Student: The target is Surface-adhesin protein E-like domain-containing protein from Paraburkholderia: MKKRIVLAMLVASAVAQAAEWQVVSLDATVNSAIEKTMLKRHGSHVLVWERRDYAKLQFTRQGDAYDEALMREDIDCANDTMKFLSMKMTAGGKEVSSVDQETPTMQIQPDSLAYSVERAVCTP

The starting antibody Fv, numbered sequentially along its heavy (HC) and light (LC) chains, is: VH: EVQLVESGGGLVQPGGSLRLSCAASGFTFSNPAAHWVRQAPGKGLEWVASINLKGGLSSYADSVKGRFTISADTSKNTAYLQMNSLRAEDTAVYYCARVDDDGDEYWGQGTLVTVSS VL: DIQMTQSPSSLSASVGDRVTITCRASQSIFNFLAWYQQKPGKAPKLLIYSFSTLQSGVPSRFSGSRSGTDFTLTISSLQPEDFATYYCQQEFDLPWTFGQGTKVEIK

Predicted complex (target, then binder):
């Protein structure tokens, strides 16, 4: 027999979780936002999702076309450093490519996009 | 033996048109993409356009947008670059590049386009 | 657009020398950095992609490394066939952009 009651309860649970995106940069070429509900803080470090929406269609070398990237970032608020942990590339809401290899730690430069992300997540 | 062969270059007056071809041979085609990169005489490299052959999605450098059209014919394993309203600054060797399923990148030997009065 | 600044613009070296070429990106490019070799009258040849991964058939004397947005191509022991111009390229954001090149010449 069908599991009608269980399905209804699962639908109600799914509605309770919604992403909250805060725009941190608007540019004629790329818009950037961070996800506010999933910030994870460990000491001086903050793990954050950044979404980039591109005006110009992007390509991987292998030829995957995408217009949106979702990036996982580790921001060190004490030392003003960051690294990227992963990148997902999407087109029409569907993942077309991803990279899970993290970058080395990088110094955050003044007036950079990374600085805008740092200011947004590194608050008391 | 994998080969990419560009053709269609030549001398053309400003405002003229040329169509470049990039034909692949010895290459099992499952990567649906092609890229055009140009090099002006004595200068560095400049990306021009890319196409995903599946679905026909394309992107262009700002310097050529509206004048150049990238296209492809998968049945002939060939990509094309239609160049209209040519200008002196479009003078370059035009290279075609493609990537196979193993991630290996192949370039043709280039075709020269000269735009001069 | 992302600017790629190579240094030096040229260098002179002898067979057997260790050669380093540096490329700085004007902003973060994730891991999307490639190195190309180009000989006169020839197409560019990919050496390294994803900043440190060797293309198939590239000799192991070539290596790539990075510190932040500074990327380095190293040739551990220069061979006669390595005299060429080398370009870095970012492939993170369109337009893909190249460094201005580094010419490696016989001393």
């Amino acid at each position: 027999m069908k599991k009608r009651i269980v399905l209804a309860m699962l639908v109600a649970s799914a509605v309770a979780q919604a992403a909250e995106w805060q725009v941190v940069s608007l540019d004629a070429t790329v818009n950037s936002a961070i996800e506010k509900t999933m910030l994870k803080r460990h000491g001086s470090h903050v793990l954050v999702w950044e979404r980039r929406d591109y005006a110009k269609l992007q390509f991987t070398r292998q030829g995957d076309a995408y217009d949106e990237a979702l990036m996982r970032e580790d921001i060190d608020c004490a030392n003003d450093t960051m690294k990227f942990l992963s990148m997902k590339m999407t087109a029409g809401g569907k993942e077309v490519s991803s990279v899970d290899q993290e970058t080395p730690t990088m110094q955050i430069q003044p007036d950079s996009l990374a600085y805008s992300v740092e200011r947004a997540v590194c608050t008391p | 033996e994998v080969q990419l062969v560009e053709s269609g270059g030549g001398l053309v007056q400003p405002g003229g048109s040329l169509r470049l071809s990039c034909a692949a041979s010895g290459f099992t085609f499952s990567n649906p993409a092609a890229h055009w990169v140009r090099q002006a005489p004595g200068k560095g490299l400049e990306w021009v356009a890319s196409i995903n052959l599946k679905g026909g999605l394309s992107s262009y450098a700002d310097s050529v947008k509206g004048r150049f059209t990238i296209s492809a014919d998968t049945s002939k394993n060939t990509a094309y670059l239609q160049m209209n309203s040519l200008r002196a600054e479009d003078t370059a060797v035009y290279y075609c590049a493609r990537v196979d399923d193993d991630g290996d990148e192949y370039w043709g030997q280039g075709t020269l386009v000269t735009v001069s009065s | 657009d992302i600017q790629m600044t190579q240094s030096p613009s040229s260098l002179s070296a002898s067979v057997g020398d260790r050669v380093t070429i540096t490329c700085r990106a004007s902003q973060s490019i994730f891991n999307f950095l490639a190195w190309y070799q180009q000989k006169p009258g020839k197409a560019p040849k990919l050496l390294i992609y994803s900043f440190s991964t060797l293309q198939s058939g590239v000799p192991s004397r070539f290596s790539g490394s990075r510190s932040g947005t500074d990327f380095t191509l190293t040739i551990s022991s220069l061979q006669p066939e390595d005299f060429a111009t080398y370009y870095c390229q970012q492939e993170f954001d369109l337009p893909w952009t190249f460094g201005q090149g580094t010419k490696v010449e016989i001393k």

Tutor: All structures and binding effects here are computed predictions, not measurements.

Student: HC V99 rests against target R61 and Q62. Is complex formation favoured or disfavoured by HC V99T?

Tutor: Neither; predicted binding is about the same. Threonine keeps both contacts and hydrogen-bonds to the target R61 backbone, perhaps just repaying the cost of burying its hydroxyl. The starting design remains the reference, our best so far.

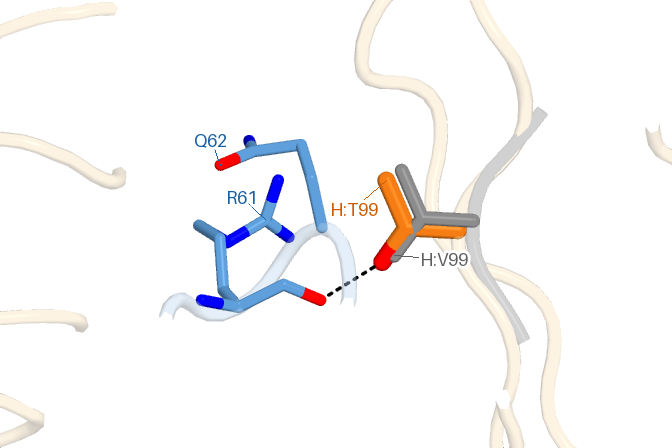
HC V99T beside target R61 and Q62, with the old side chain gray, the new one orange and target residues blue. In every panel, a dashed line is a polar contact in that particular model; the text follows the consensus of the predictions, so the two can differ.

Student: HC L57 touches target L57 and A65, while LC F30 spans target M71, F84, S86, M87, V99 and T103. Would HC L57D with LC F30P be an upgrade?

Tutor: Yes, a predicted upgrade, and this mutant becomes the reference. Aspartate keeps leucine's contacts, while proline retains only target F84. LC S28 leaves target F84, and LC N31 gains a hydrogen bond to the target E102 backbone. Proline may set the loop in a useful shape, but neither swap is tested alone.

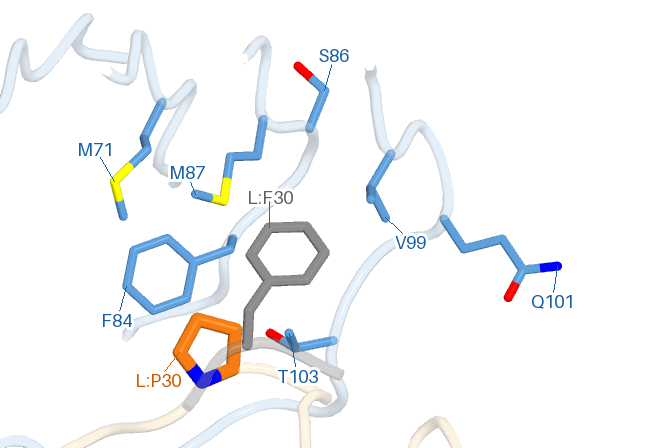
LC F30P with target M71, F84, M87, V99 and T103.

Student: HC S58 grazes target L57 and F59, HC S59 bonds to the target L57 backbone and touches F59, and LC Y49 meets target R61. With HC S58V, HC S59R and LC Y49W, is there a gain, a loss or no real change?

Tutor: No real change is predicted, so the reference stays. Valine only brushes target F59, tryptophan still meets target R61, and arginine keeps serine's contacts while reaching target K56. HC D57 also picks up target F59. The extra contact apparently adds little.

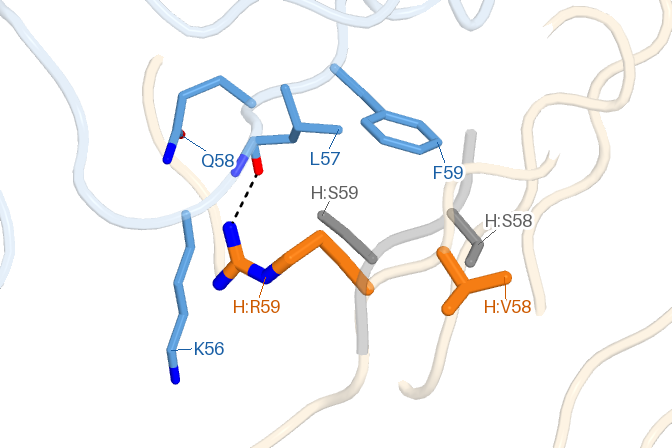
HC S59R and HC S58V near target K56, L57, Q58 and F59.

Student: LC P30 sits on target F84, and LC N31 bonds to the target E102 backbone and touches T103. Is binding diminished in the LC P30L, LC N31T mutant?

Tutor: Yes, predicted binding is diminished. Leucine reaches target M71, F84, M87 and T103, but threonine only skims target V99 and Q101, and LC L94 loses target F59. More hydrophobic contact seems not to compensate for losing the hydrogen bond or proline's rigidity.

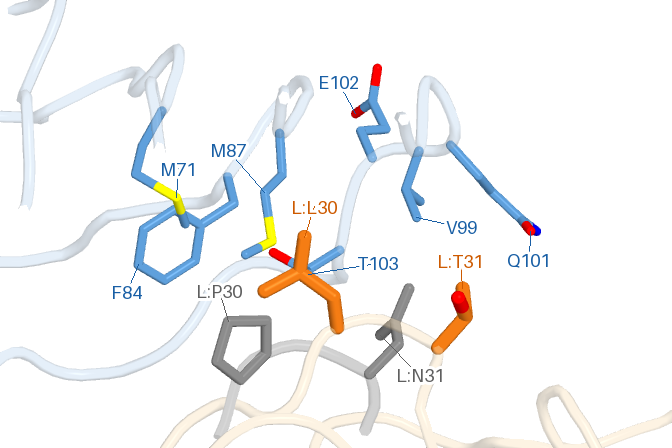
LC P30L and LC N31T with target M71, F84, M87, E102 and T103.

Student: HC D57 touches target L57 and A65, and LC F92 lies against target M71 and M87. LC L94 contacts target Q58 and F59, its backbone bonding to the former. Do HC D57P, LC F92L and LC L94N favour complex formation?

Tutor: It is strongly disfavoured in the predictions. No reliable bound arrangement emerges, so contacts cannot explain it. Shrinking one hydrophobic side chain, making another polar and constraining a loop with proline could each contribute.

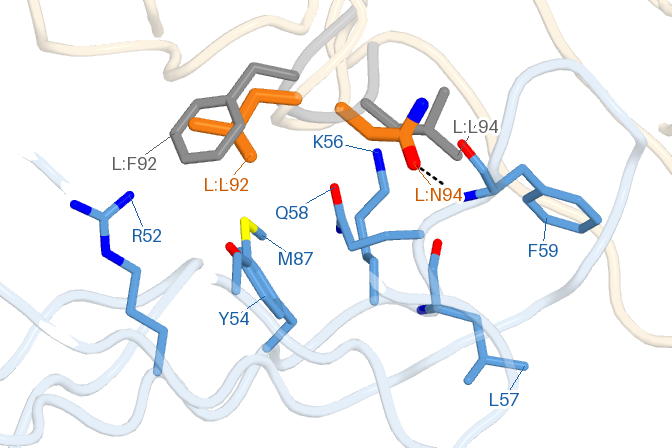
LC F92L and LC L94N with target Y54, Q58, F59 and M87.

Student: HC H35 hydrogen-bonds to the backbone of target R61, a residue LC E91 only grazes. Suppose we swap in HC H35E and LC E91Y. An upgrade?

Tutor: No, a predicted downgrade. Tyrosine leans on target R61, but the new glutamate finds no lasting partner. LC L94 loses target F59, and LC W96 loses target R61. The pair probably disturbs the fit around that arginine.

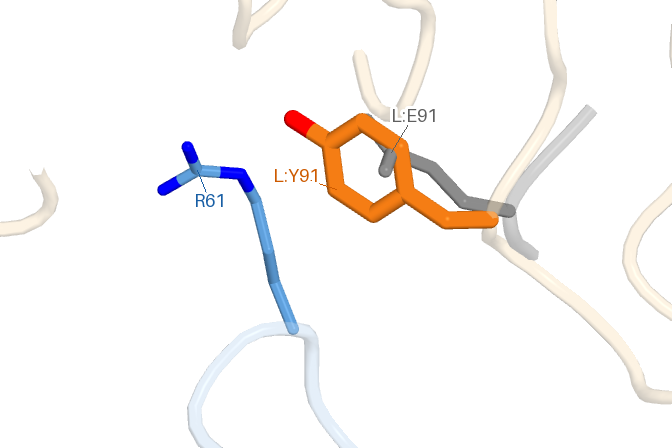
LC E91Y beside target R61.

Student: HC D57 meets target L57 and A65, and HC V99 meets target R61 and Q62. Say we introduce HC D57N and HC V99F. Gain, loss or no real change?

Tutor: A large predicted loss. Asparagine keeps the same neighbours, phenylalanine holds only target R61, and LC N31 loses its bond to target E102. The ring may be too bulky here, though removing aspartate's charge could also matter.

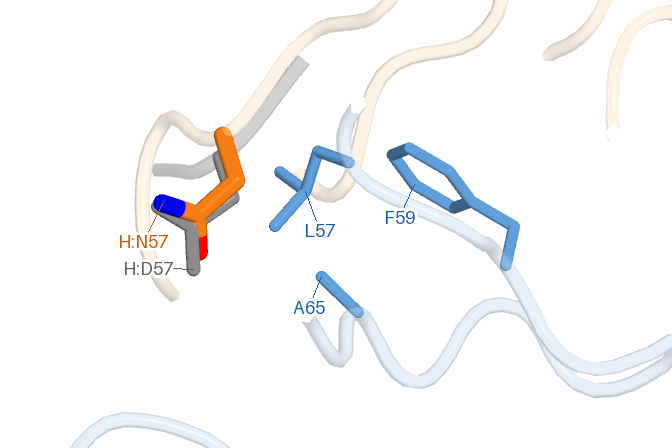
HC D57N with target L57, F59 and A65.

Student: LC D93 makes only glancing contact with target Y54 and Q58. Is binding diminished by LC D93N?

Tutor: No, predicted binding is enhanced, and this becomes the reference. Asparagine settles against target Y54 and hydrogen-bonds to it. A neutral amide is probably easier to place beside that ring than a carboxylate, which holds water tightly.

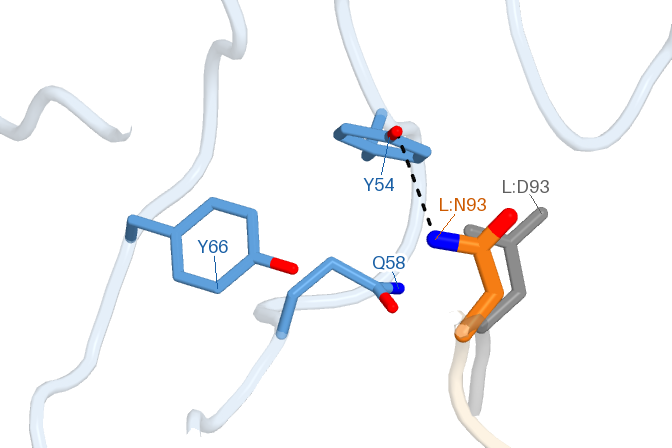
LC D93N with target Y54, Q58 and Y66.

Student: HC A33 touches target G63, HC V99 touches target R61 and Q62, and LC L94 touches target Q58 and F59. Is the complex favoured or disfavoured by HC A33G, HC V99T and LC L94I?

Tutor: Favoured, by prediction, and all three enter the reference. Glycine makes a backbone-to-backbone hydrogen bond with target Q62, while threonine bonds to the target R61 backbone and touches Q62. Isoleucine contacts target K56 and Q58, keeping the backbone bond to the latter. LC F32 gains target M89, although HC N52 loses target F59 and LC N93 loses its hold on target Y54. Removing alanine's methyl may let the backbones approach. Since HC V99T alone is neutral, the benefit probably needs at least one of the other swaps.

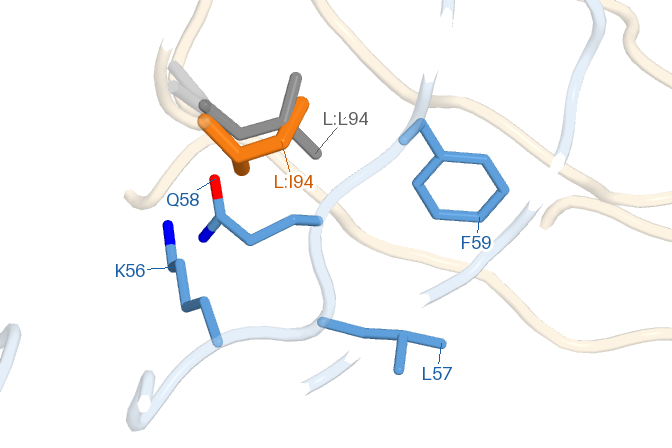
LC L94I with target K56, L57, Q58 and F59.

Student: LC N31 bonds to the target E102 backbone and touches T103. Would swapping in LC N31Y be an upgrade?

Tutor: No, a computed downgrade. Tyrosine spreads over target V99, Q101, E102 and T103 and bonds to the Q101 backbone instead, while LC F32 loses target V99. The small amide seems to fit better, leaving its neighbour undisturbed.

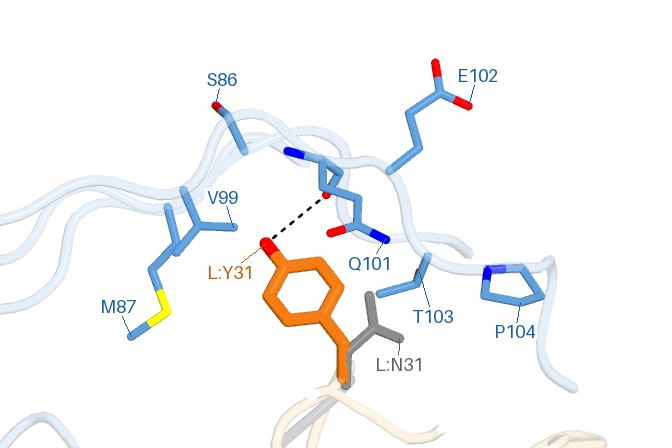
LC N31Y with target V99, Q101, E102 and T103.

Student: HC H35 and HC T99 bond to the target backbone at R61, and HC N52 does so at G63. Say we build in HC H35S, HC N52P and HC T99D. Gain, loss or neither?

Tutor: A large predicted loss. The mutant has no dependable placement on the target, so its contacts are unknown. Replacing three hydrogen-bonding partners of one short target segment plausibly undoes the grip there.

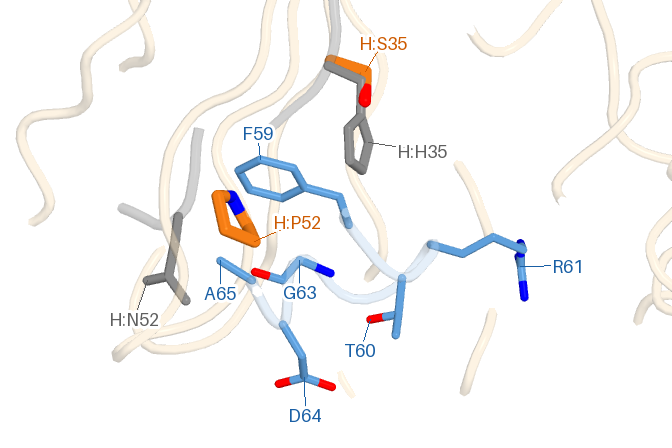
HC N52P and HC H35S, laid onto the reference's pose, near target F59, T60, R61 and G63.

Student: HC P32 skims target Q62 and G63, HC D57 touches target L57 and A65, and HC S59 bonds to target L57 and touches F59. Is binding diminished with HC P32Y, HC D57Y and HC S59N?

Tutor: Yes, predicted binding falls sharply. The new residues keep much the same contacts, but the binder shifts. HC N31 loses target Q62, and hydrogen bonds vanish from HC Y60 to target K56 and from HC T99 to target R61. The shift likely does the damage, though which swap causes it is unclear.

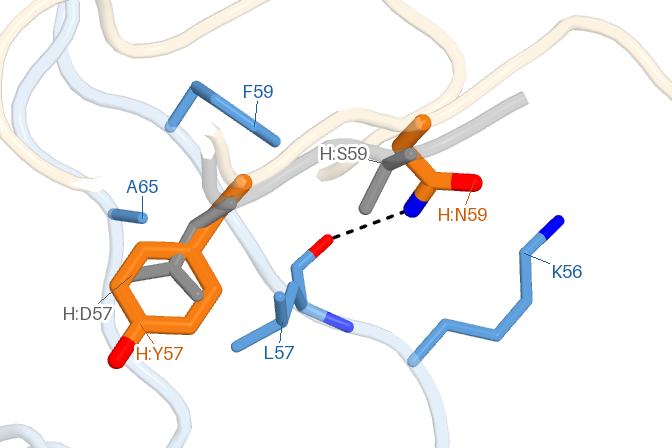
HC D57Y and HC S59N with target K56, L57, F59 and A65.

Student: HC G33 bonds to the target Q62 backbone, and LC N93 now just brushes target Y54 and Q58. Do HC G33V and LC N93S favour or disfavour the complex?

Tutor: They are predicted to disfavour it greatly. Serine stays marginal, while valine touches target G63 and lacks glycine's bond. HC H35 and HC T99 both lose their bonds to target R61, and HC S59 loses target F59. Branched valine may wedge the backbones apart.

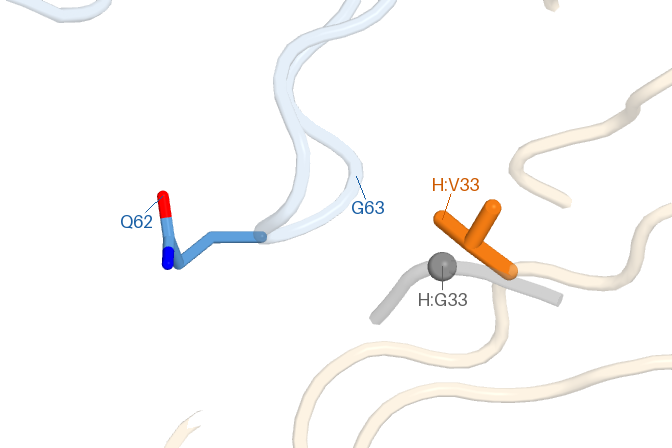
HC G33V beside target Q62 and G63.

Student: LC F32 nestles against target M87, M89 and V99, while LC N93 skims target Y54 and Q58. Suppose we swap in LC F32P and LC N93I. An upgrade?

Tutor: No, a steep predicted downgrade. Isoleucine meets target Y54, but proline makes no stable contact. LC S28 gains target M106 and LC N31 bonds to the target Q101 backbone, yet losing the ring from that hydrophobic patch probably outweighs these additions.

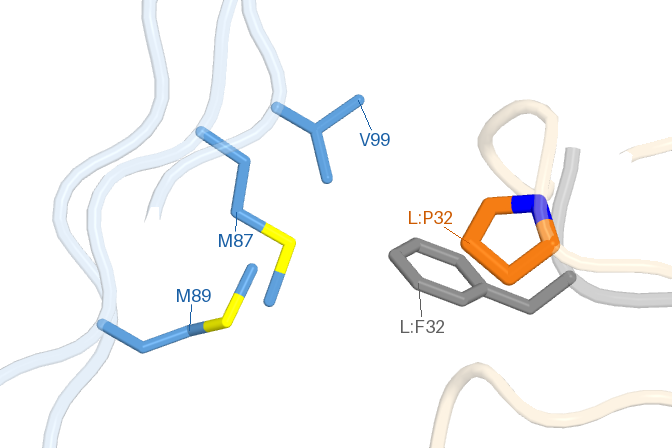
LC F32P with target M87, M89 and V99.

Student: Which design is best overall?

Tutor: The reference carrying HC A33G, L57D and V99T with LC F30P, D93N and L94I is predicted to bind far better than the start: VH: EVQLVESGGGLVQPGGSLRLSCAASGFTFSNPGAHWVRQAPGKGLEWVASINLKGGDSSYADSVKGRFTISADTSKNTAYLQMNSLRAEDTAVYYCARTDDDGDEYWGQGTLVTVSS VL: DIQMTQSPSSLSASVGDRVTITCRASQSIPNFLAWYQQKPGKAPKLLIYSFSTLQSGVPSRFSGSRSGTDFTLTISSLQPEDFATYYCQQEFNIPWTFGQGTKVEIK

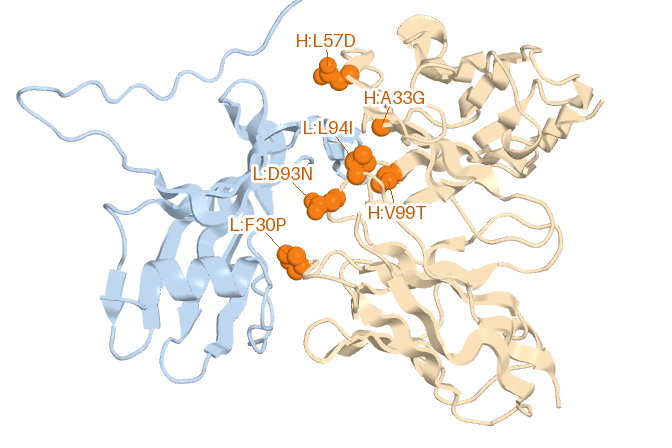
The whole final complex, target pale blue and binder pale orange, with side chains that differ from the start as orange spheres.

Student: What does this target want from a binder?

Tutor: The predictions favour close hydrogen bonding to the backbone of target R61, Q62 and G63, through tiny HC G33 and polar HC H35, HC N52 and HC T99. Acidic HC E105 and LC E91 pair with target R61, and HC D62 with target K56. Nearby, HC D57, HC S59, LC I94 and LC W96 cover target K56 through T60.

They also favour aromatic LC F32 and LC F92 on the target's methionine-rich patch of M71, M87 and M89, with compact LC P30 and the small amide LC N31 alongside. At LC 93, neutral asparagine is preferred to aspartate.

Mutants with bulk at HC 33 or HC 99, or lacking HC H35 or either of those phenylalanines, fare worse, although each carries other swaps too. Avoid trading hydrogen bonds to the target backbone for extra contact, since touching more of the target does not by itself improve predicted binding.